Reshaping a minibinder for a KilA-N domain protein

The target is a KilA-N domain-containing protein from Alteromonadales, and the sequence used here may be one domain of it. The site is a mostly helical surface where aromatic and other nonpolar side chains lie among polar and charged ones.

Target sequence: MKNITLTFNNITATVYPNEDGMYDLNDIHRAFKLQKTKQPGQWRDSAKAFFENEGKIASVNLGRRGSQTLATQEALYAYAMWCDVEFYMVVVNAFTALTNGGH

Starting binder, 81 residues: NEEEEKEVEEELRRKLSLFRKIEKMLKENPDNEEMRAFIKKYVGISSGEYEDLKREYPSEEIEKLIKEIEEELKRLKKLLQ

Here is the predicted structure of the unmutated complex.
């Protein structure tokens, strides 16, 4: 499992996987200061349903601290695409960086 | 339920814009196999989801948006072959 470094609107953030190789989508939402309507808990589309059914998204109740949405790398990309058109450029750059990083 | 209809229209416009940006991305990065594999899955998940929505919200604008989305998805599938 590896750290994912993303850049969007001149903000660069690194997201670290947990012990199970899952990424906290709330870290993405916070790092890029996304709108409240883009909180992972509000994510509702066919991609979310698909990855959740495959076990690639998990919701963890933190009680008073809210909830945590964990995702595999693939589901993380789907969340980024849901957030809006400009955020998908972050996903493109991440794919490009992974490919070029093999040099 | 006019407010729900407006929300559906806005969501469809967002999806159409997203798929058009994905098309541009594929054309600009034709050799990125990891990106193409993810996009192929994402497009496949999205295909065919709109017929029930058209039935539930039978407005001219929603029908138009769904038709445009379906046409864009066909273009994407062709690029991904």
């Amino acid at each position: 499992m590896k750290n994912i470094t993303l850049t969007f609107n001149n903000i660069t953030a690194t997201v670290y996987p947990n012990e199970d190789g899952m990424y906290d989508l709330n870290d993405i939402h916070r790092a890029f200061k996304l709108q409240k309507t883009k909180q992972p808990g509000q994510w509702r589309d066919s991609a979310k349903a698909f990855f959740e059914n495959e076990g690639k998204i998990a919701s963890v109740n933190l009680g008073r601290r809210g909830s945590q949405t964990l995702a595999t790398q693939e589901a993380l990309y789907a969340y980024a695409m849901w957030c809006d058109v400009e955020f998908y450029m972050v996903v493109v750059n991440a794919f490009t960086a992974l490919t070029n990083g093999g040099h | 339920n006019e407010e729900e209809e407006k929300e559906v229209e806005e969501e469809l416009r967002r999806k159409l814009s997203l798929f058009r940006k994905i098309e541009k991305m594929l054309k600009e990065n034709p050799d990125n196999e990891e990106m193409r594999a993810f996009i192929k899955k994402y497009v496949g998940i999205s295909s065919g989801e709109y017929e029930d929505l058209k039935r539930e919200y039978p407005s001219e604008e929603i029908e138009k948006l769904i038709k445009e989305i379906e046409e864009e998805l066909k273009r994407l599938k062709k690029l991904l072959q």

The binder meets the site mainly through its first two helices. In each round, a script makes a few replacements in the parent, the best design so far. All structures and outcomes here come from computation, and no affinity is measured.

Round 1. Leu18Phe, Phe38Leu and Ile45Val together are predicted to weaken binding. In the parent, Leu18 in helix 1 rests on the target's Met81. In helix 2, Phe38 lies against target Glu74, Tyr77, Ala78, Met81 and Phe95, and Ile45 against target Ser46, Phe50 and Phe51. The variant has no reliable pose. All three side chains stay nonpolar, so shape may matter as well as greasiness. The starting design remains the parent.

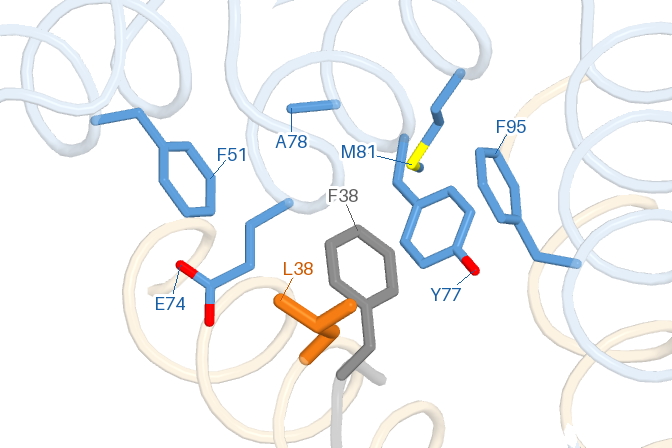
Phe38Leu near target Tyr77, Ala78 and Met81, with the old side chain in gray, the new one in orange and target residues in blue. Here and below, any dashes link polar atoms that lie close in one sampled model; the text counts only contacts that most of the models share.

Round 2. With Glu5Arg, Lys41Ala and Ser46Leu, the binder is predicted to bind much more tightly. Position 5 in helix 1 makes no lasting contact before or after. In helix 2, Ala41 gives up the lysine's packing and its salt bridge to target Glu74, but escapes the like charge of target Lys56. Leu46 only grazes target Ser46 and Ala47. The pose shifts: binder Met25 trades target Val92 for Val85 and Met89, binder Glu34 gains a hydrogen bond to target Gln73, and binder Lys15 loses its salt bridge to target Asp45. The new seating may explain the gain, though no single replacement can be credited. All three carry forward.

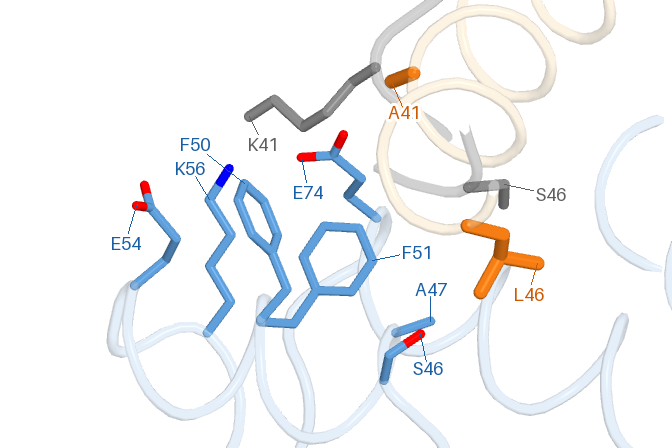
Lys41Ala and Ser46Leu with target Ser46, Ala47, Phe50, Lys56 and Glu74.

Round 3. The combination of Ile22Trp, Phe38Tyr and Ile39Lys ranks far worse and is dropped. Ile22 in helix 1 normally touches target Met81, Ile39 brushes Met81 and Tyr88, and Phe38 now reaches Tyr88 too. The variant cannot be placed with confidence. Adding bulk, a hydroxyl and a charge around this largely nonpolar patch plausibly spoils the fit.

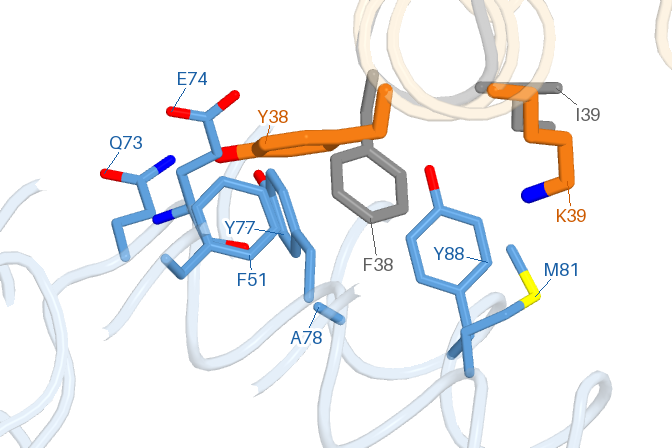
Phe38Tyr and Ile39Lys, laid onto the parent's pose, near target Tyr77, Met81 and Tyr88.

Round 4. Phe38Val and Glu49His are predicted to weaken binding greatly, so the parent stays. Valine is probably too short to cover the surface under the Phe38 ring, and histidine replaces a helix 2 glutamate that hydrogen bonds to target Ser46. With no dependable pose, the two effects cannot be separated.

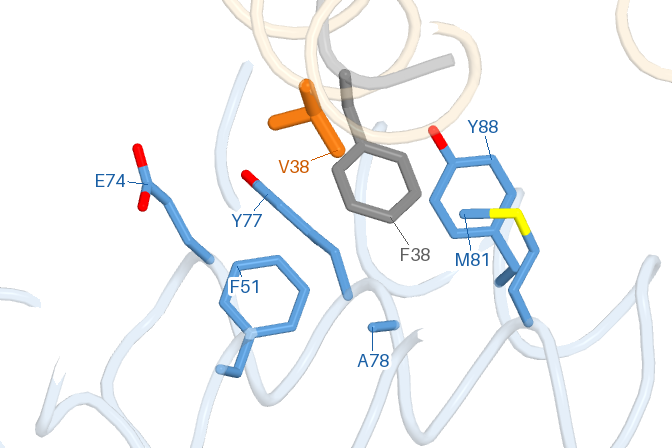
Phe38Val among target Glu74, Tyr77, Ala78, Met81 and Tyr88.

Round 5. A variant carrying Ala41Ile, Tyr42Phe and Lys64Gly ranks far worse and is set aside. Of the original residues, only Tyr42 in helix 2 holds steady contacts, with target Ala47, Ala78 and Met81. No convincing pose emerges. Losing the tyrosine's hydroxyl could matter, but so could crowding at position 41 or a flexible glycine in helix 3.

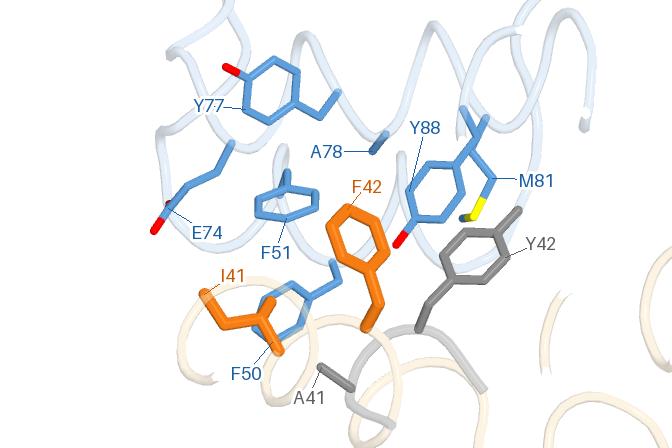
Tyr42Phe and Ala41Ile near target Phe50, Phe51, Ala78 and Met81.

Round 6. After Glu34Val and Met35Val, the binder is predicted to bind much more weakly, and neither is kept. Early in helix 2, the parent's Glu34 hydrogen bonds to target Gln73 and Tyr77 and leans on Tyr77 and Val92, while Met35 meets target Met89. The variant's placement is uncertain. Valine cannot make those hydrogen bonds, has less reach and suits helices less well, any of which could contribute.

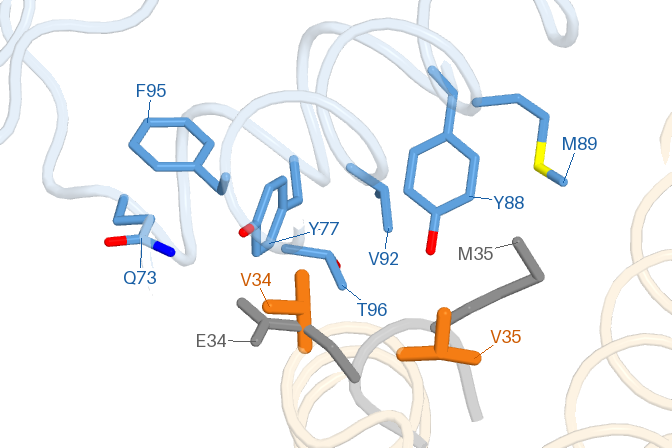
Glu34Val and Met35Val facing target Gln73, Tyr77, Met89 and Val92.

Round 7. Asn29Asp with Ile45Val ranks far worse, leaving the parent unchanged. Asn29, in the loop after helix 1, only skims target Met89, and aspartate makes no steady contact. Val45 keeps target Ser46 and Phe50 but loses Ala47 and Phe51, although binder Leu18 picks up target Val85. Both variants with Val45 have lost ground, which suggests that isoleucine's extra carbon fills useful space.

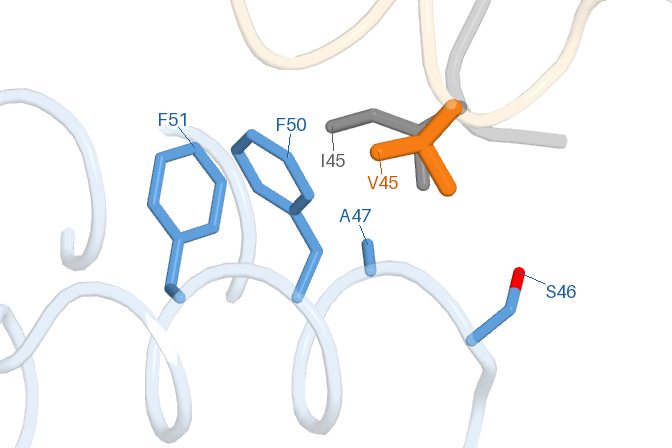
Ile45Val beside target Ser46, Ala47, Phe50 and Phe51.

Round 8. Pairing Met35Val with Phe38Ala is predicted to weaken binding sharply. The pose shifts, and Val35 leaves target Met89 to sit loosely by Val92 and Thr96. Ala38 loses target Glu74, Ala78 and Met81, keeps Tyr77 and Tyr88, adds Val92 and forms a backbone hydrogen bond to Tyr88. Binder Leu18 gains packing, while Lys21, Ile22 and Met25 lose some. The larger side chains seem to help set how the helices sit, and the parent keeps them.

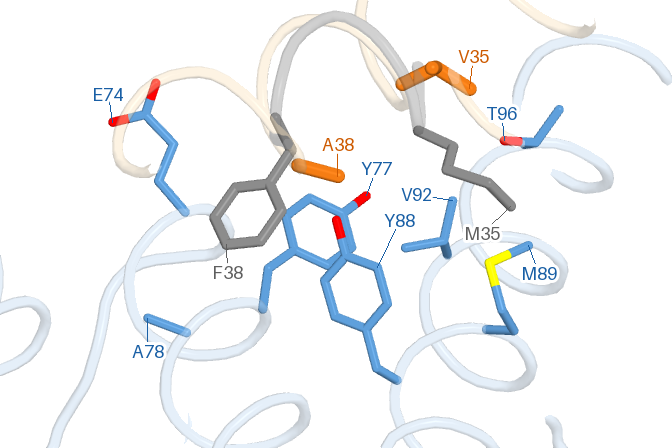
Phe38Ala and Met35Val near target Tyr77, Tyr88, Met89 and Val92.

Round 9. With Phe38Met, Tyr42Met and Glu49Ala, the design ranks far worse and is discarded. The parent's two rings share target Ala78 and Met81, and Glu49 bonds to target Ser46. The variant finds no trustworthy pose. Flexible methionines may be poor substitutes for flat, rigid rings, and alanine offers no side-chain hydrogen bond.

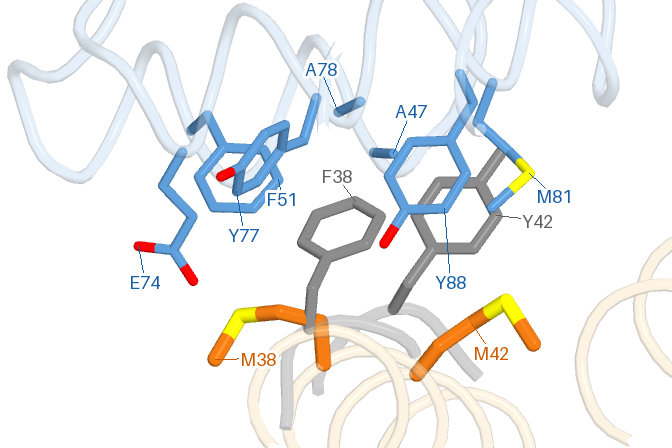
Phe38Met and Tyr42Met, superimposed on the parent's pose, near target Ala47, Ala78 and Met81.

Round 10. Glu34Lys, Tyr42Ile and Ile45Gln give a binder predicted to bind far more weakly, so none survives. They reverse the charge facing target Gln73 and Tyr77, remove the ring over Ala78 and Met81, and put a polar amide where isoleucine meets Phe50 and Phe51. Each is a plausible cost, but there is no confident pose to tell them apart.

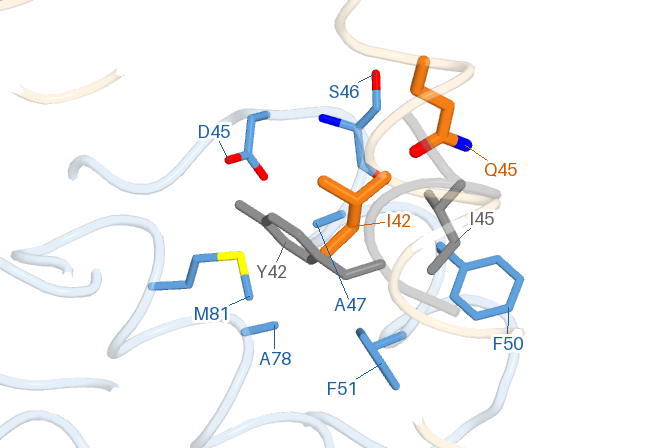
Tyr42Ile and Ile45Gln with target Ala47, Phe50, Phe51 and Met81.

Round 11. The set Phe38Glu, Leu46Val and Glu49Tyr ranks far worse, and the parent holds. The variant's pose is unresolved. A glutamate at 38 would bring negative charge into a mostly nonpolar patch beside target Glu74, a likely penalty. Position 46 has only glancing contacts to lose, while tyrosine at 49 may not reproduce the bond to target Ser46.

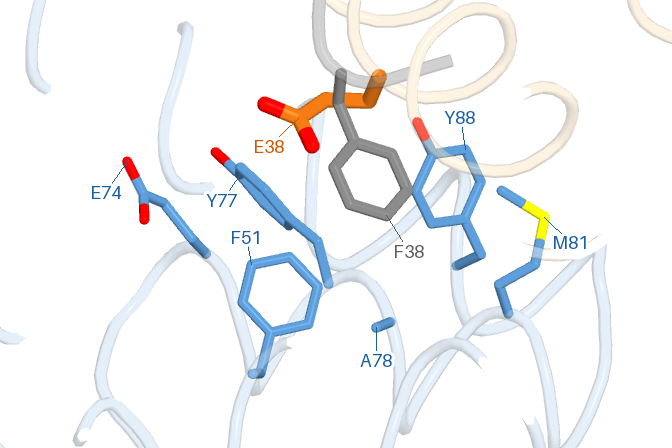
Phe38Glu near target Glu74, Tyr77, Ala78 and Met81.

Round 12. Leu18Gln and Asn32Phe are predicted to strengthen binding. Gln18 exchanges leucine's packing on target Met81 for a hydrogen bond to that residue's backbone. In the loop before helix 2, Phe32 gives up a hydrogen bond to target Asn93 and spreads across Met89, Val92, Asn93 and Thr96. Binder Lys15 regains target Asp45 and binder Glu34 bonds to target Thr96, though binder Tyr42 loses Ala78. The ring plausibly helps by covering more nonpolar surface, but its share is unknown. Both replacements enter the parent.

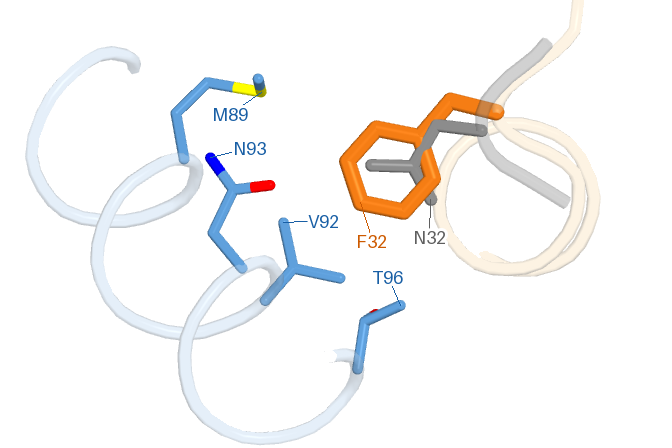
Asn32Phe against target Met89, Val92, Asn93 and Thr96.

Round 13. Gln18Leu plus Ile22Val ranks far worse and is not carried forward. Both new helix 1 side chains touch target Met81, but the hydrogen bond to its backbone is gone. Binder Glu34 also loses its bond to target Gln73, while binder Ile39 settles against Met81 and Tyr88. The result hints that Gln18 is useful, although shortening residue 22 could equally be responsible.

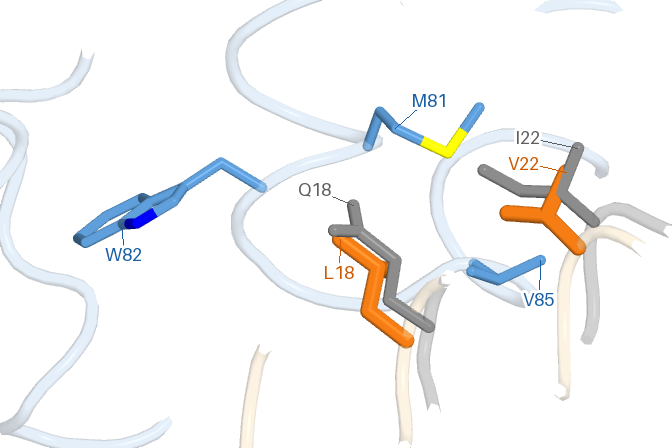
Gln18Leu and Ile22Val near target Met81, Trp82 and Val85.

Round 14. Introducing Lys21Trp, Phe32Glu and Glu34Tyr is predicted to weaken binding substantially, and the parent stands. Lys21 in helix 1 had rested on target Val85, Phe32 on the patch around Met89 and Val92, and Glu34 had bonded to Gln73, Tyr77 and Thr96. No reliable pose remains. A charge on the nonpolar patch and a bulky ring among the polar partners both look like mismatches.

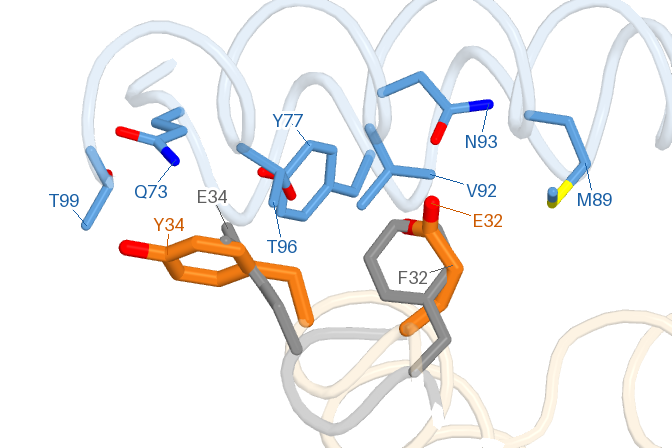
Glu34Tyr and Phe32Glu, placed on the parent's pose, near target Gln73, Tyr77, Val92 and Thr96.

Round 15. With Met25Leu and Ala41Lys, the binder is predicted to bind more tightly. Leu25 in helix 1 keeps target Val85 and Met89 but releases Tyr88. The restored Lys41 lies along target Phe50, Phe51 and Glu74 and forms salt bridges with Glu54 and Glu74, which may outweigh the nearby Lys56. Binder Tyr42 recovers target Ala78, and binder Glu49 adds packing and a backbone hydrogen bond at target Ser46. Both replacements are kept, a reminder that the gain in round 2 never showed alanine itself to be better at 41.

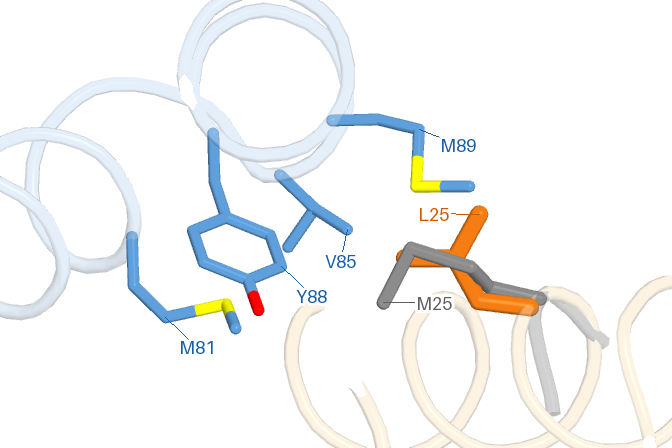
Met25Leu beside target Val85, Tyr88 and Met89.

Round 16. Gln18Val, Ile22Pro and Leu25Tyr, all in helix 1, rank far worse and are rejected. The parent uses these positions to meet target Met81, Val85 and Met89, and the variant has no credible pose. Proline probably disrupts the helix, valine cannot make the glutamine's hydrogen bond, and tyrosine may be too large.

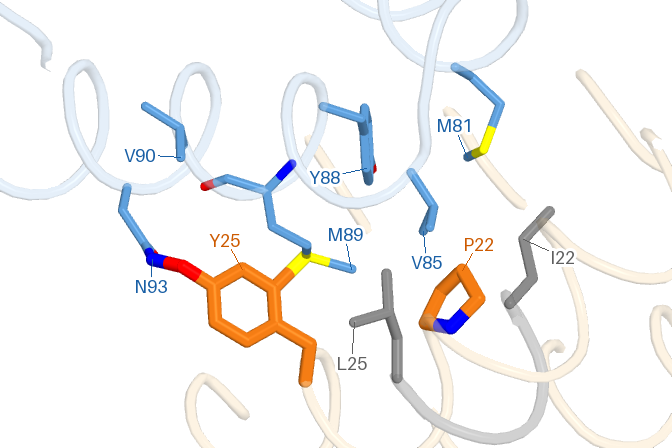
Leu25Tyr and Ile22Pro near target Met81, Val85 and Met89.

Round 17. The variant with Met35Phe, Tyr42Met and Glu49Asp is predicted to bind much more weakly, so the parent is retained. Phe35 keeps target Tyr88 but loses Met89. Met42 preserves the tyrosine's partners and adds target Phe51, so its contacts do not explain the drop. The shorter Asp49 still bonds to target Ser46 but loses the packing and backbone bond there, and binder Glu34 loses target Gln73. These small losses may add up.

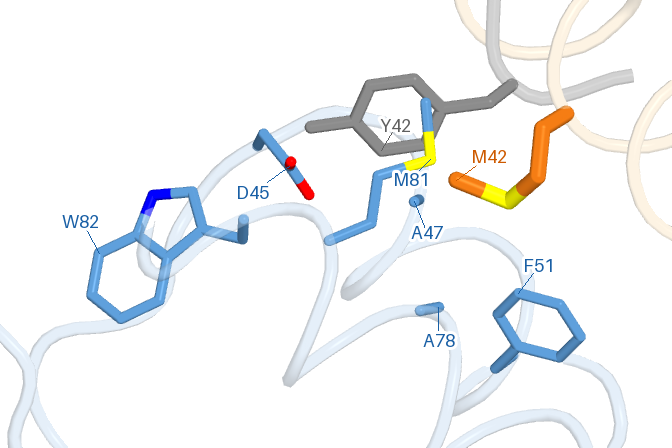
Tyr42Met among target Ala47, Phe51, Ala78 and Met81.

The best design is the one from round 15. It ranks far better than the start and has a confidently predicted interface. It carries Glu5Arg, Leu18Gln, Met25Leu, Asn32Phe and Ser46Leu, with position 41 back to lysine.

Final sequence: NEEERKEVEEELRRKLSQFRKIEKLLKENPDFEEMRAFIKKYVGILSGEYEDLKREYPSEEIEKLIKEIEEELKRLKKLLQ

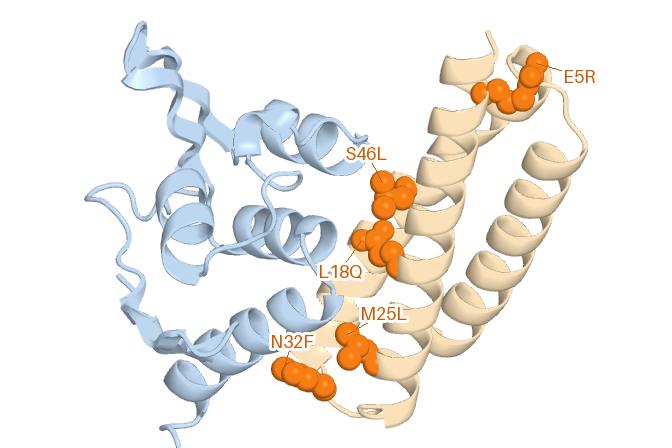
The final complex, with the target in pale blue, the binder in pale orange and side chains that differ from the start as orange spheres.

So what does this target want? Because replacements always come in groups, the preference at any one position is an inference. The predictions favor a nonpolar core on binder helix 2: Phe38 over target Tyr77, Ala78, Met81 and Tyr88, Tyr42 over Ala47, Ala78 and Met81, and Ile45 against Phe50 and Phe51. They also favor covering the target's Val85, Met89 and Val92 patch, using the medium-sized Ile22, Leu25 and Met35, the long chain of Lys21 and a ring at loop position 32.

Around that core, they favor polar side chains long enough to reach their partners. Binder Gln18 meets the backbone of target Met81, Glu34 meets target Gln73, Tyr77 and Thr96, Lys41 meets target Glu54 and Glu74, and Glu49 meets target Ser46.

Every variant that changes Glu34, Met35, Phe38, Tyr42, Ile45 or Glu49 ranks worse, even when the replacement looks conservative. The predictions therefore argue against shrinking the core side chains, placing charges on the nonpolar patches, giving up the glutamates' hydrogen bonds, or putting proline or bulky rings along the contact face of helix 1.